Student: Thioredoxin has a conspicuous tryptophan just before its active-site cysteines, and this nanobody sits against it. What are we starting with?

Bacillus thioredoxin, the target: MPVYRVTDMNFNESVFRGTTPVLVEFTAGWCKPCKELASIIEKISDDKKEEAEFYIADVDECYAIAAKYRITALPTVIVFKDGQQISKHEGLATREKLLELLGV

Starting nanobody, the binder: DVQLVESGGGLVQAGGSLGLSCAASGTTLIIDRVGWYRQAPGKQREMVATSDIDGILEYADSAKGRFTISRDNAKNTVYLQMNSLKPEDTAVYYCNYVLKKSPYRFLLYWGQGTQVTVSS

The predicted pose of the binder on its target:
């Protein structure tokens, strides 16, 4: 399952729609470790598509959302559940770390 | 503690020129990317010009041919020369520095912004 991009316009609708955990990777097109992390996330999304949702937010396109969540490092992963931020991780992460952040 | 000092903004007549500068201090980390962004009232912030570690430049379509980004690595300073200014260029201009913390993490720093106002 591909990981879809969100925008400032559709972030809330996408991220807060359901009851499963939602992982958002904050990224940029010029950020090489972000691309490595995105590949790991895509593999997790293939395995866990019924247990969690996965998105990317490009900080060069999502300035309002990046400011709201105080994104000061890339890559950054935030996990949301039930309308709330439940975890945040800065930098590259292993599959095992990402599953821990998701709680699955 | 990284500090960014922006300067060079102000009021200018349409057709005029301004030069912006942004000096970074308080770090020994590699500066991977620098850039200028702007935000006009009621609009989203947009990229204007960027320069990466390899010297590859990128410009927004609205800036091409009129604006030039440059950098002085000895002074850790990035510049934006703005020529042929139009009222549509009126905005707060922000510099952005991207520092390489490790192969796995970049840090983002933004300036406080400098107002550029272009009167017709």
């Amino acid at each position: 399952m591909p990981v879809y991009r969100v925008t400032d316009m559709n972030f809330n609708e996408s991220v807060f729609r359901g009851t499963t955990p939602v992982l958002v990777e904050f990224t940029a097109g010029w950020c090489k470790p972000c691309k490595e992390l995105a590949s790991i996330i895509e593999k997790i999304s293939d395995d866990k598509k019924e247990e969690a949702e996965f998105y990317i937010a490009d900080v060069d396109e999502c300035y309002a959302i990046a400011a709201k969540y105080r994104i000061t490092a890339l890559p950054t992963v935030i996990v949301f559940k039930d309308g709330q931020q439940i975890s945040k991780h800065e930098g590259l992460a292993t599959r095992e770390k990402l599953l821990e952040l998701l709680g699955v | 503690d990284v500090q960014l000092v922006e300067s060079g903004g102000g009021l200018v007549q349409a057709g005029g020129s301004l030069g912006l500068s942004c000096a970074a201090s308080g770090t020994t980390l590699i500066i991977d990317r620098v850039g200028w962004y702007r935000q006009a009232p009621g609009k989203q912030r947009e990229m204007v010009a960027t320069s990466d570690i390899d010297g590859i430049l990128e410009y927004a379509d609205s800036a091409k041919g009129r604006f030039t980004i440059s950098r002085d690595n000895a002074k850790n300073t990035v510049y934006l020369q703005m020529n042929s200014l139009k009222p549509e260029d009126t905005a707060v201009y922000y510099c952005n520095y991207v520092l390489k913390k490790s192969p796995y993490r970049f840090l983002l720093y933004w300036g406080q912004g400098t107002q550029v106002t272009v009167s017709s």

Tutor: The binder's CDR3 runs along target Thr72 to Leu74 and reaches Leu92, while its framework meets target Asp60 and Tyr63. That tryptophan is Trp30, numbering each chain sequentially rather than by an antibody scheme. Every structure and outcome here is a computed prediction, not a measurement.

Student: The first step changes binder valine 98 to alanine and leucine 108 to histidine, in CDR3. Both touch target Trp30, and Leu108 also meets Thr72 and Leu74. What consequence does that have?

Tutor: Predicted binding becomes much weaker, and the binder cannot be placed reliably. Lost hydrophobic contact is a plausible cause, but the two mutations cannot be separated here. The starting design remains the parent sequence, our best so far.

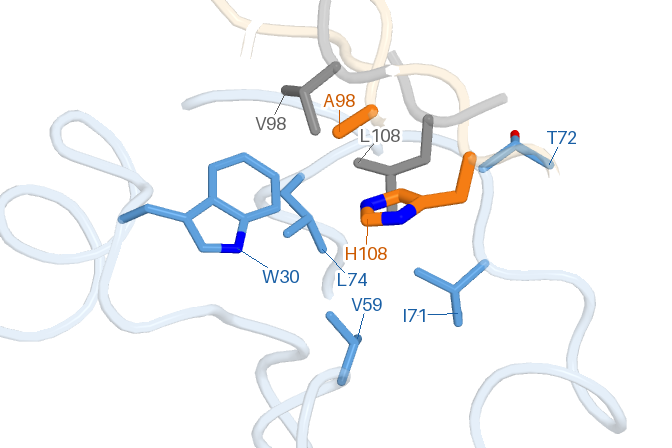
Valine 98 to alanine and leucine 108 to histidine near target Trp30, Thr72 and Leu74, with old side chains gray, new ones orange and target residues blue. Each close-up shows one of several predicted models, with close polar atoms joined by dashes; some don't hold up in repeat predictions, and the text doesn't count them.

Student: Suppose we change binder aspartate 32 to tyrosine, a CDR1 position with no consistent target contact. What would happen?

Tutor: Binding would likely improve, so this becomes the parent sequence. Tyr32 only grazes target Trp30, but an aromatic ring may be a better neighbour for it than a charge.

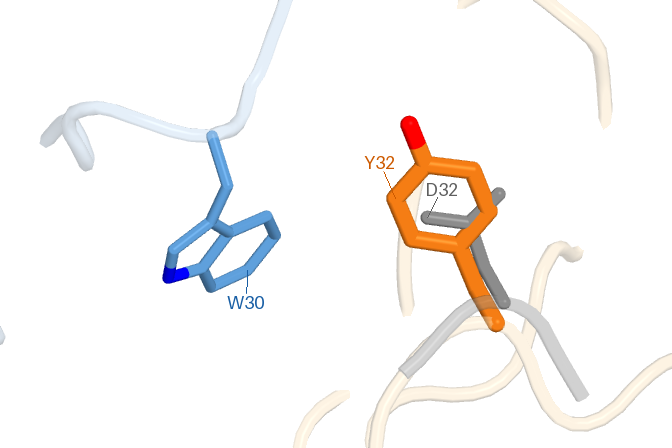
Aspartate 32 to tyrosine beside target Trp30.

Student: Binder Leu107 brushes target Thr72 and Ala73. Would leucine 107 to phenylalanine hurt?

Tutor: Yes, it's predicted to hurt, and we drop it. The ring rests against Ala73, so added contact is no guarantee. Perhaps it is too bulky there.

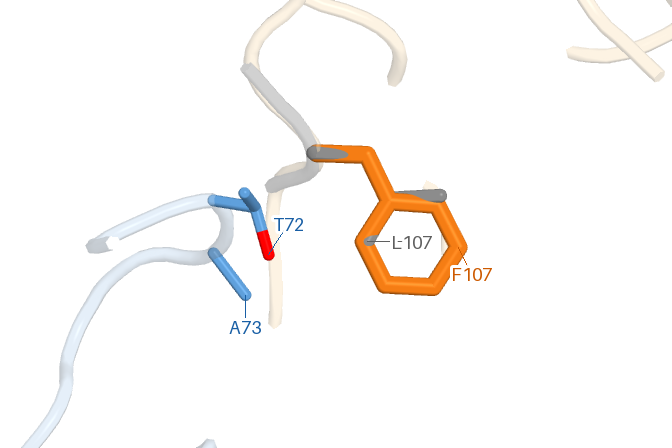
Leucine 107 to phenylalanine beside target Thr72 and Ala73.

Student: Binder Arg33 leans on target Trp30, while Arg105 touches Gly91 and forms a salt bridge with Glu90. Does arginine 33 to tyrosine with arginine 105 to lysine make it stick better?

Tutor: No, predicted binding is far worse, and both arginines stay. Tyr33 still meets Trp30, and Lys105 keeps the salt bridge while touching Ala73 and Gly91. The contacts don't explain the loss.

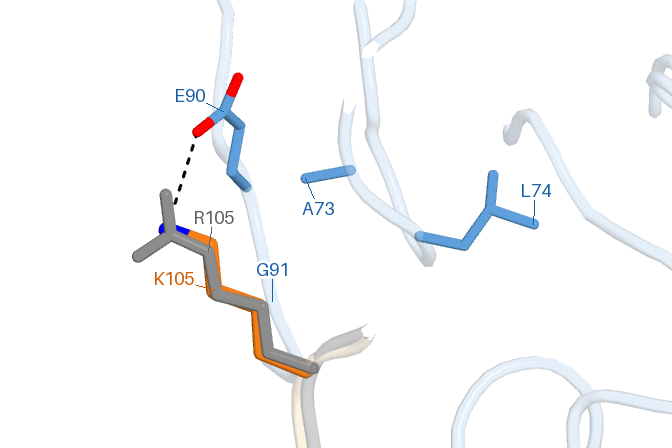
Arginine 105 to lysine near target Ala73, Glu90 and Gly91.

Student: Binder Leu108 lies against target Trp30, Thr72 and Leu74, with a backbone hydrogen bond to Thr72. What does leucine 108 to asparagine do?

Tutor: Predicted binding becomes weaker, so leucine stays. Asn108 keeps the backbone bond and Trp30 but loses its packing against Thr72 and Leu74, although binder Leu107 and Tyr109 gain contacts. A polar amide probably suits this greasy patch poorly.

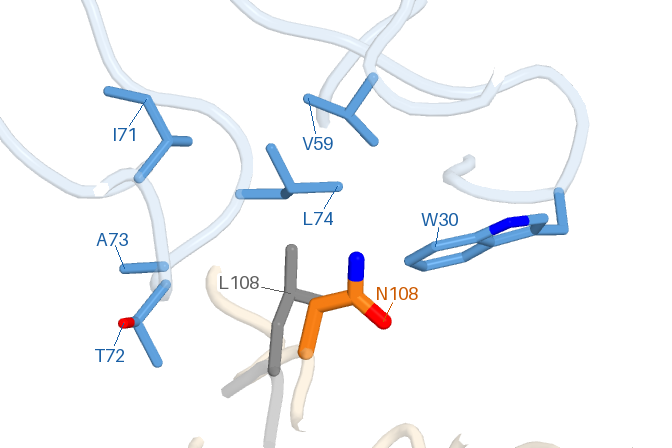
Leucine 108 to asparagine near target Trp30, Thr72 and Leu74.

Student: Binder Phe106 covers target Trp30, Cys31 and Pro33, and its backbone bonds to Leu74. Suppose we change phenylalanine 106 to methionine?

Tutor: Binding would likely improve, and this is the new parent sequence. Met106 keeps Pro33 and the backbone bond while giving up Trp30 and Cys31. Binder Tyr32 also gains a hydrogen bond to the backbone of target Lys32. A slimmer hydrophobic side chain may let the loops settle better.

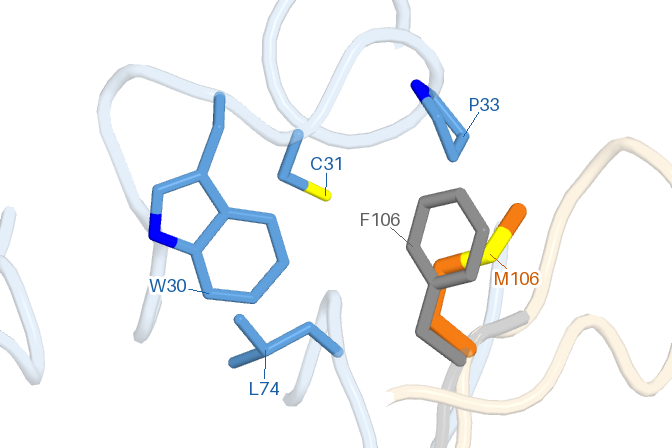
Phenylalanine 106 to methionine near target Trp30, Cys31, Pro33 and Leu74.

Student: Binder Arg105 pairs with target Glu90 and touches Gly91, while Leu107 skims Thr72 and Ala73. Would arginine 105 to tryptophan plus leucine 107 to phenylalanine hurt?

Tutor: Yes, it's predicted to hurt badly, so neither is kept. Trp105 touches Glu90 and Gly91 without a salt bridge, Phe107 meets Ala73, and binder Tyr32 loses its bond to target Lys32. Two large rings may distort the loop, though the tryptophan's share is unknown.

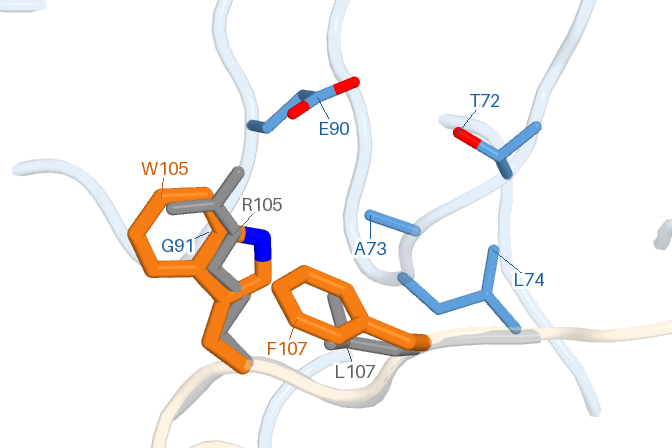
Arginine 105 to tryptophan and leucine 107 to phenylalanine near target Thr72, Ala73, Glu90 and Gly91.

Student: Does binder leucine 108 to threonine, at the contact with target Trp30, Thr72 and Leu74, improve things?

Tutor: No, it makes predicted binding worse, and the parent sequence stands. Thr108 holds on to Thr72, backbone bond included, but seems too short to reach Trp30 and Leu74.

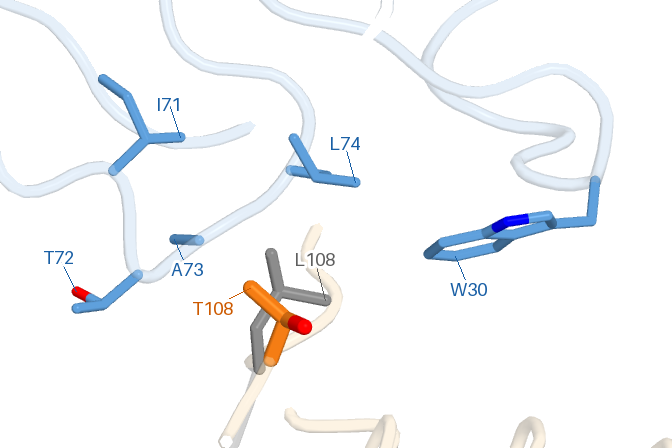
Leucine 108 to threonine near target Trp30, Thr72 and Leu74.

Student: Against those same three target residues, what is the consequence of leucine 108 to histidine alone?

Tutor: Predicted binding becomes much weaker, so leucine stays again. His108 also keeps only Thr72. All three replacements preserve the backbone bond and lose Leu74, which suggests that hydrophobic contact there matters.

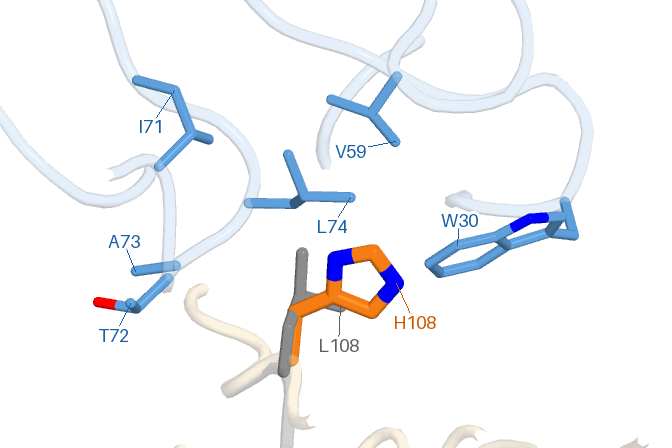
Leucine 108 to histidine near target Trp30, Thr72 and Leu74.

Student: Binder Arg105 has its salt bridge to target Glu90, and Met106 touches Pro33 and bonds to Leu74. Suppose we combine arginine 105 to methionine with methionine 106 to leucine?

Tutor: Binding would likely improve, and both enter the parent sequence. Met105 lies across Ala73, Glu90 and Gly91, while Leu106 adds Cys31 and keeps the earlier contacts. Better nonpolar packing may outweigh the lost salt bridge, but neither mutation can be credited alone.

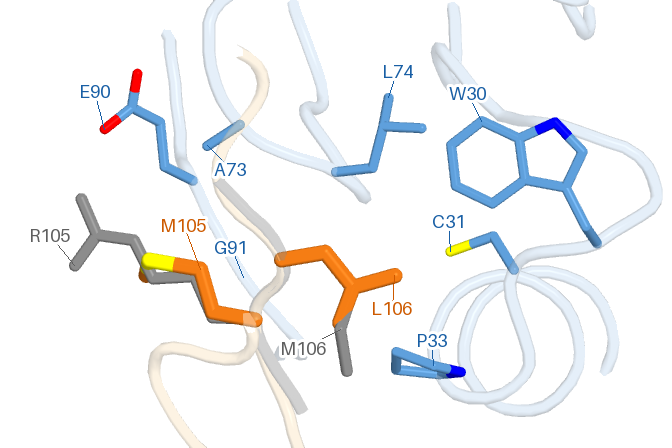
Arginine 105 to methionine and methionine 106 to leucine near target Cys31, Pro33, Ala73 and Glu90.

Student: Would binder arginine 33 to tyrosine by itself hurt, where it rests on target Trp30?

Tutor: Yes, it's predicted to hurt, so arginine stays. Tyr33 still touches Trp30, but binder Tyr37 stops packing against target Asp60. Arginine's positive charge may suit both the tryptophan ring and the nearby aspartate.

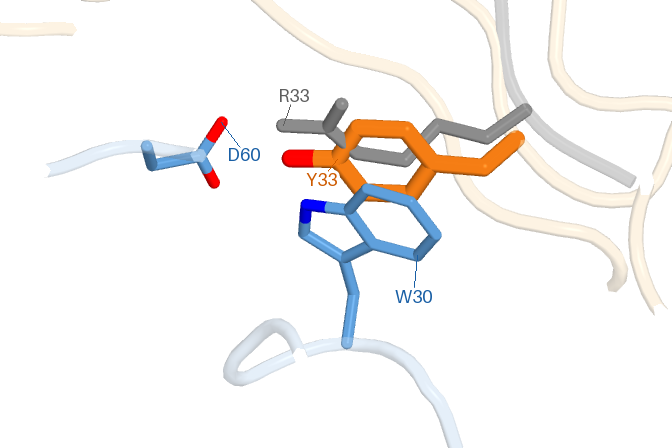
Arginine 33 to tyrosine near target Trp30 and Asp60.

Student: Does binder leucine 107 to isoleucine, at its light contact with target Thr72 and Ala73, make it stick better?

Tutor: No, predicted binding stays roughly where it was, and we keep leucine. Ile107 touches Ala73 as phenylalanine did, but without the penalty, perhaps because it is leucine-sized.

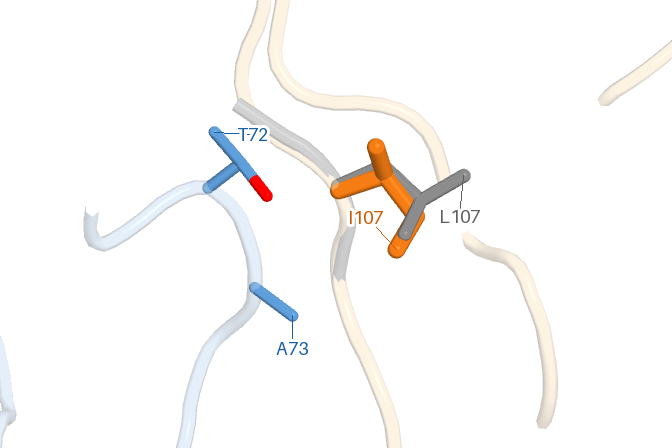
Leucine 107 to isoleucine beside target Thr72 and Ala73.

Student: Binder Tyr104 rests on target Leu92, and their backbones share a hydrogen bond. What follows from tyrosine 104 to tryptophan?

Tutor: Predicted binding is essentially unchanged, so tyrosine stays. Trp104 keeps both interactions, and either ring seems to cover Leu92 adequately.

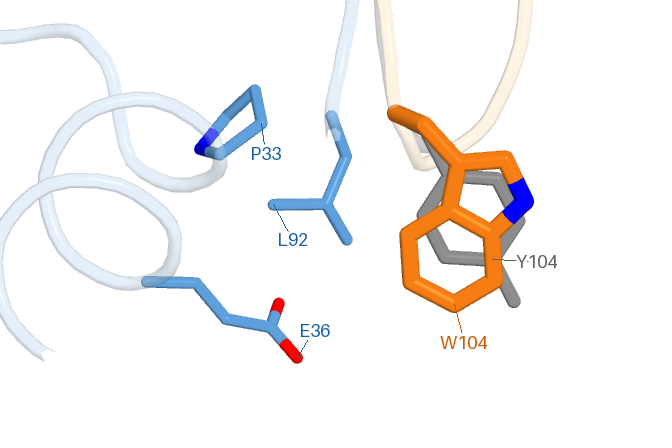
Tyrosine 104 to tryptophan near target Pro33, Glu36 and Leu92.

Student: Suppose we change binder leucine 106 to proline, where it touches target Cys31 and Pro33 and bonds to the Leu74 backbone?

Tutor: Binding would probably weaken sharply, and we discard it. No dependable bound arrangement emerges. Proline lacks an amide hydrogen and constrains the chain, so it likely disrupts the backbone pairing that phenylalanine, methionine and leucine all allow.

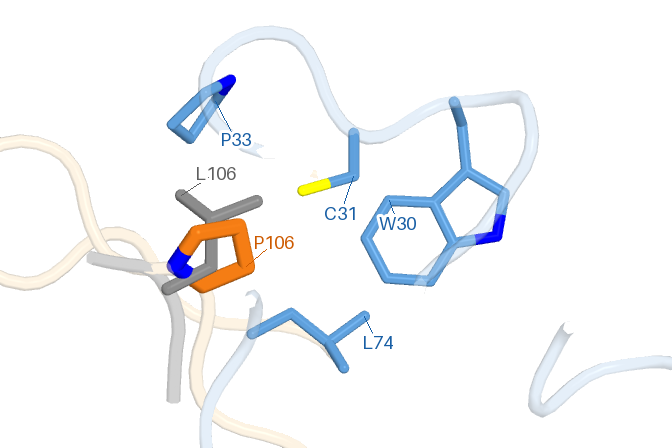
Leucine 106 to proline near target Cys31, Pro33 and Leu74.

Student: Binder Pro103 just grazes target Pro33. Would proline 103 to isoleucine hurt?

Tutor: No, likely no real effect, and the parent sequence stands. Ile103 makes the same faint contact, probably too peripheral to matter.

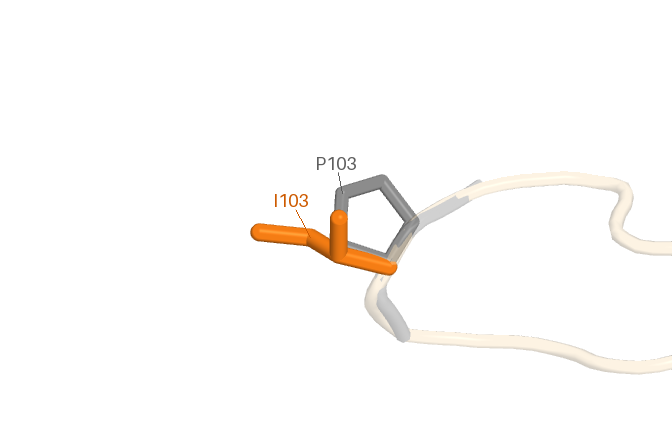
Proline 103 to isoleucine, with no target residue close enough to draw.

Student: Binder Lys100 has no lasting contact with the target. Does lysine 100 to leucine help?

Tutor: No, predicted binding stays about the same, so lysine remains. Leu100 finds no steady partner either, which presumably leaves its greasy side chain nothing to contribute.

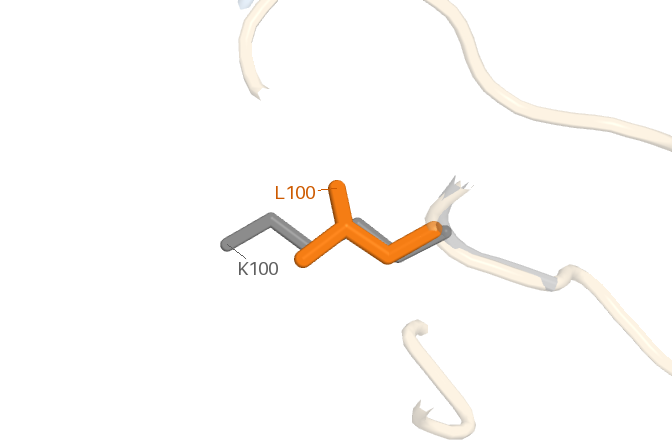
Lysine 100 to leucine, with no target residue close enough to draw.

Student: Which design comes out best?

Tutor: The one carrying aspartate 32 to tyrosine, arginine 105 to methionine and phenylalanine 106 to leucine. It is predicted to bind far better than the start, with a confidently modelled interface in which binder Tyr32 now rests on target Trp30 and hydrogen-bonds to the backbones of Trp30 and Lys32.

Its sequence: DVQLVESGGGLVQAGGSLGLSCAASGTTLIIYRVGWYRQAPGKQREMVATSDIDGILEYADSAKGRFTISRDNAKNTVYLQMNSLKPEDTAVYYCNYVLKKSPYMLLLYWGQGTQVTVSS

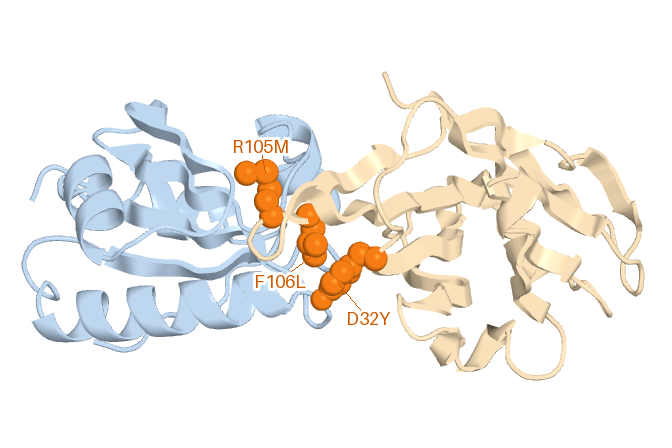
The final complex, with the target pale blue, the binder pale orange and side chains that differ from the start as orange spheres.

Student: So what does this target want from a binder?

Tutor: The predictions favor a CDR3 whose backbone pairs with the target: binder 104 with Leu92, 106 with Leu74 and 108 with Thr72. They favor leucine at 108 against target Leu74, and a nonaromatic hydrophobic residue at 106 against target Pro33. Methionine at 105 works alongside Leu106, so the salt bridge to target Glu90 looks dispensable. Either tyrosine or tryptophan serves at 104.

Around target Trp30, they favor binder Tyr32 and Arg33, with Val98 also in contact. Binder Tyr37, Arg45 and Trp110 hold the patch at target Asp60 and Tyr63, though no step varies them. The predictions argue against polar residues at binder 108, proline at 106, phenylalanine at 107 and tyrosine at 33, and show little to gain from the greasy replacements at 100 and 103.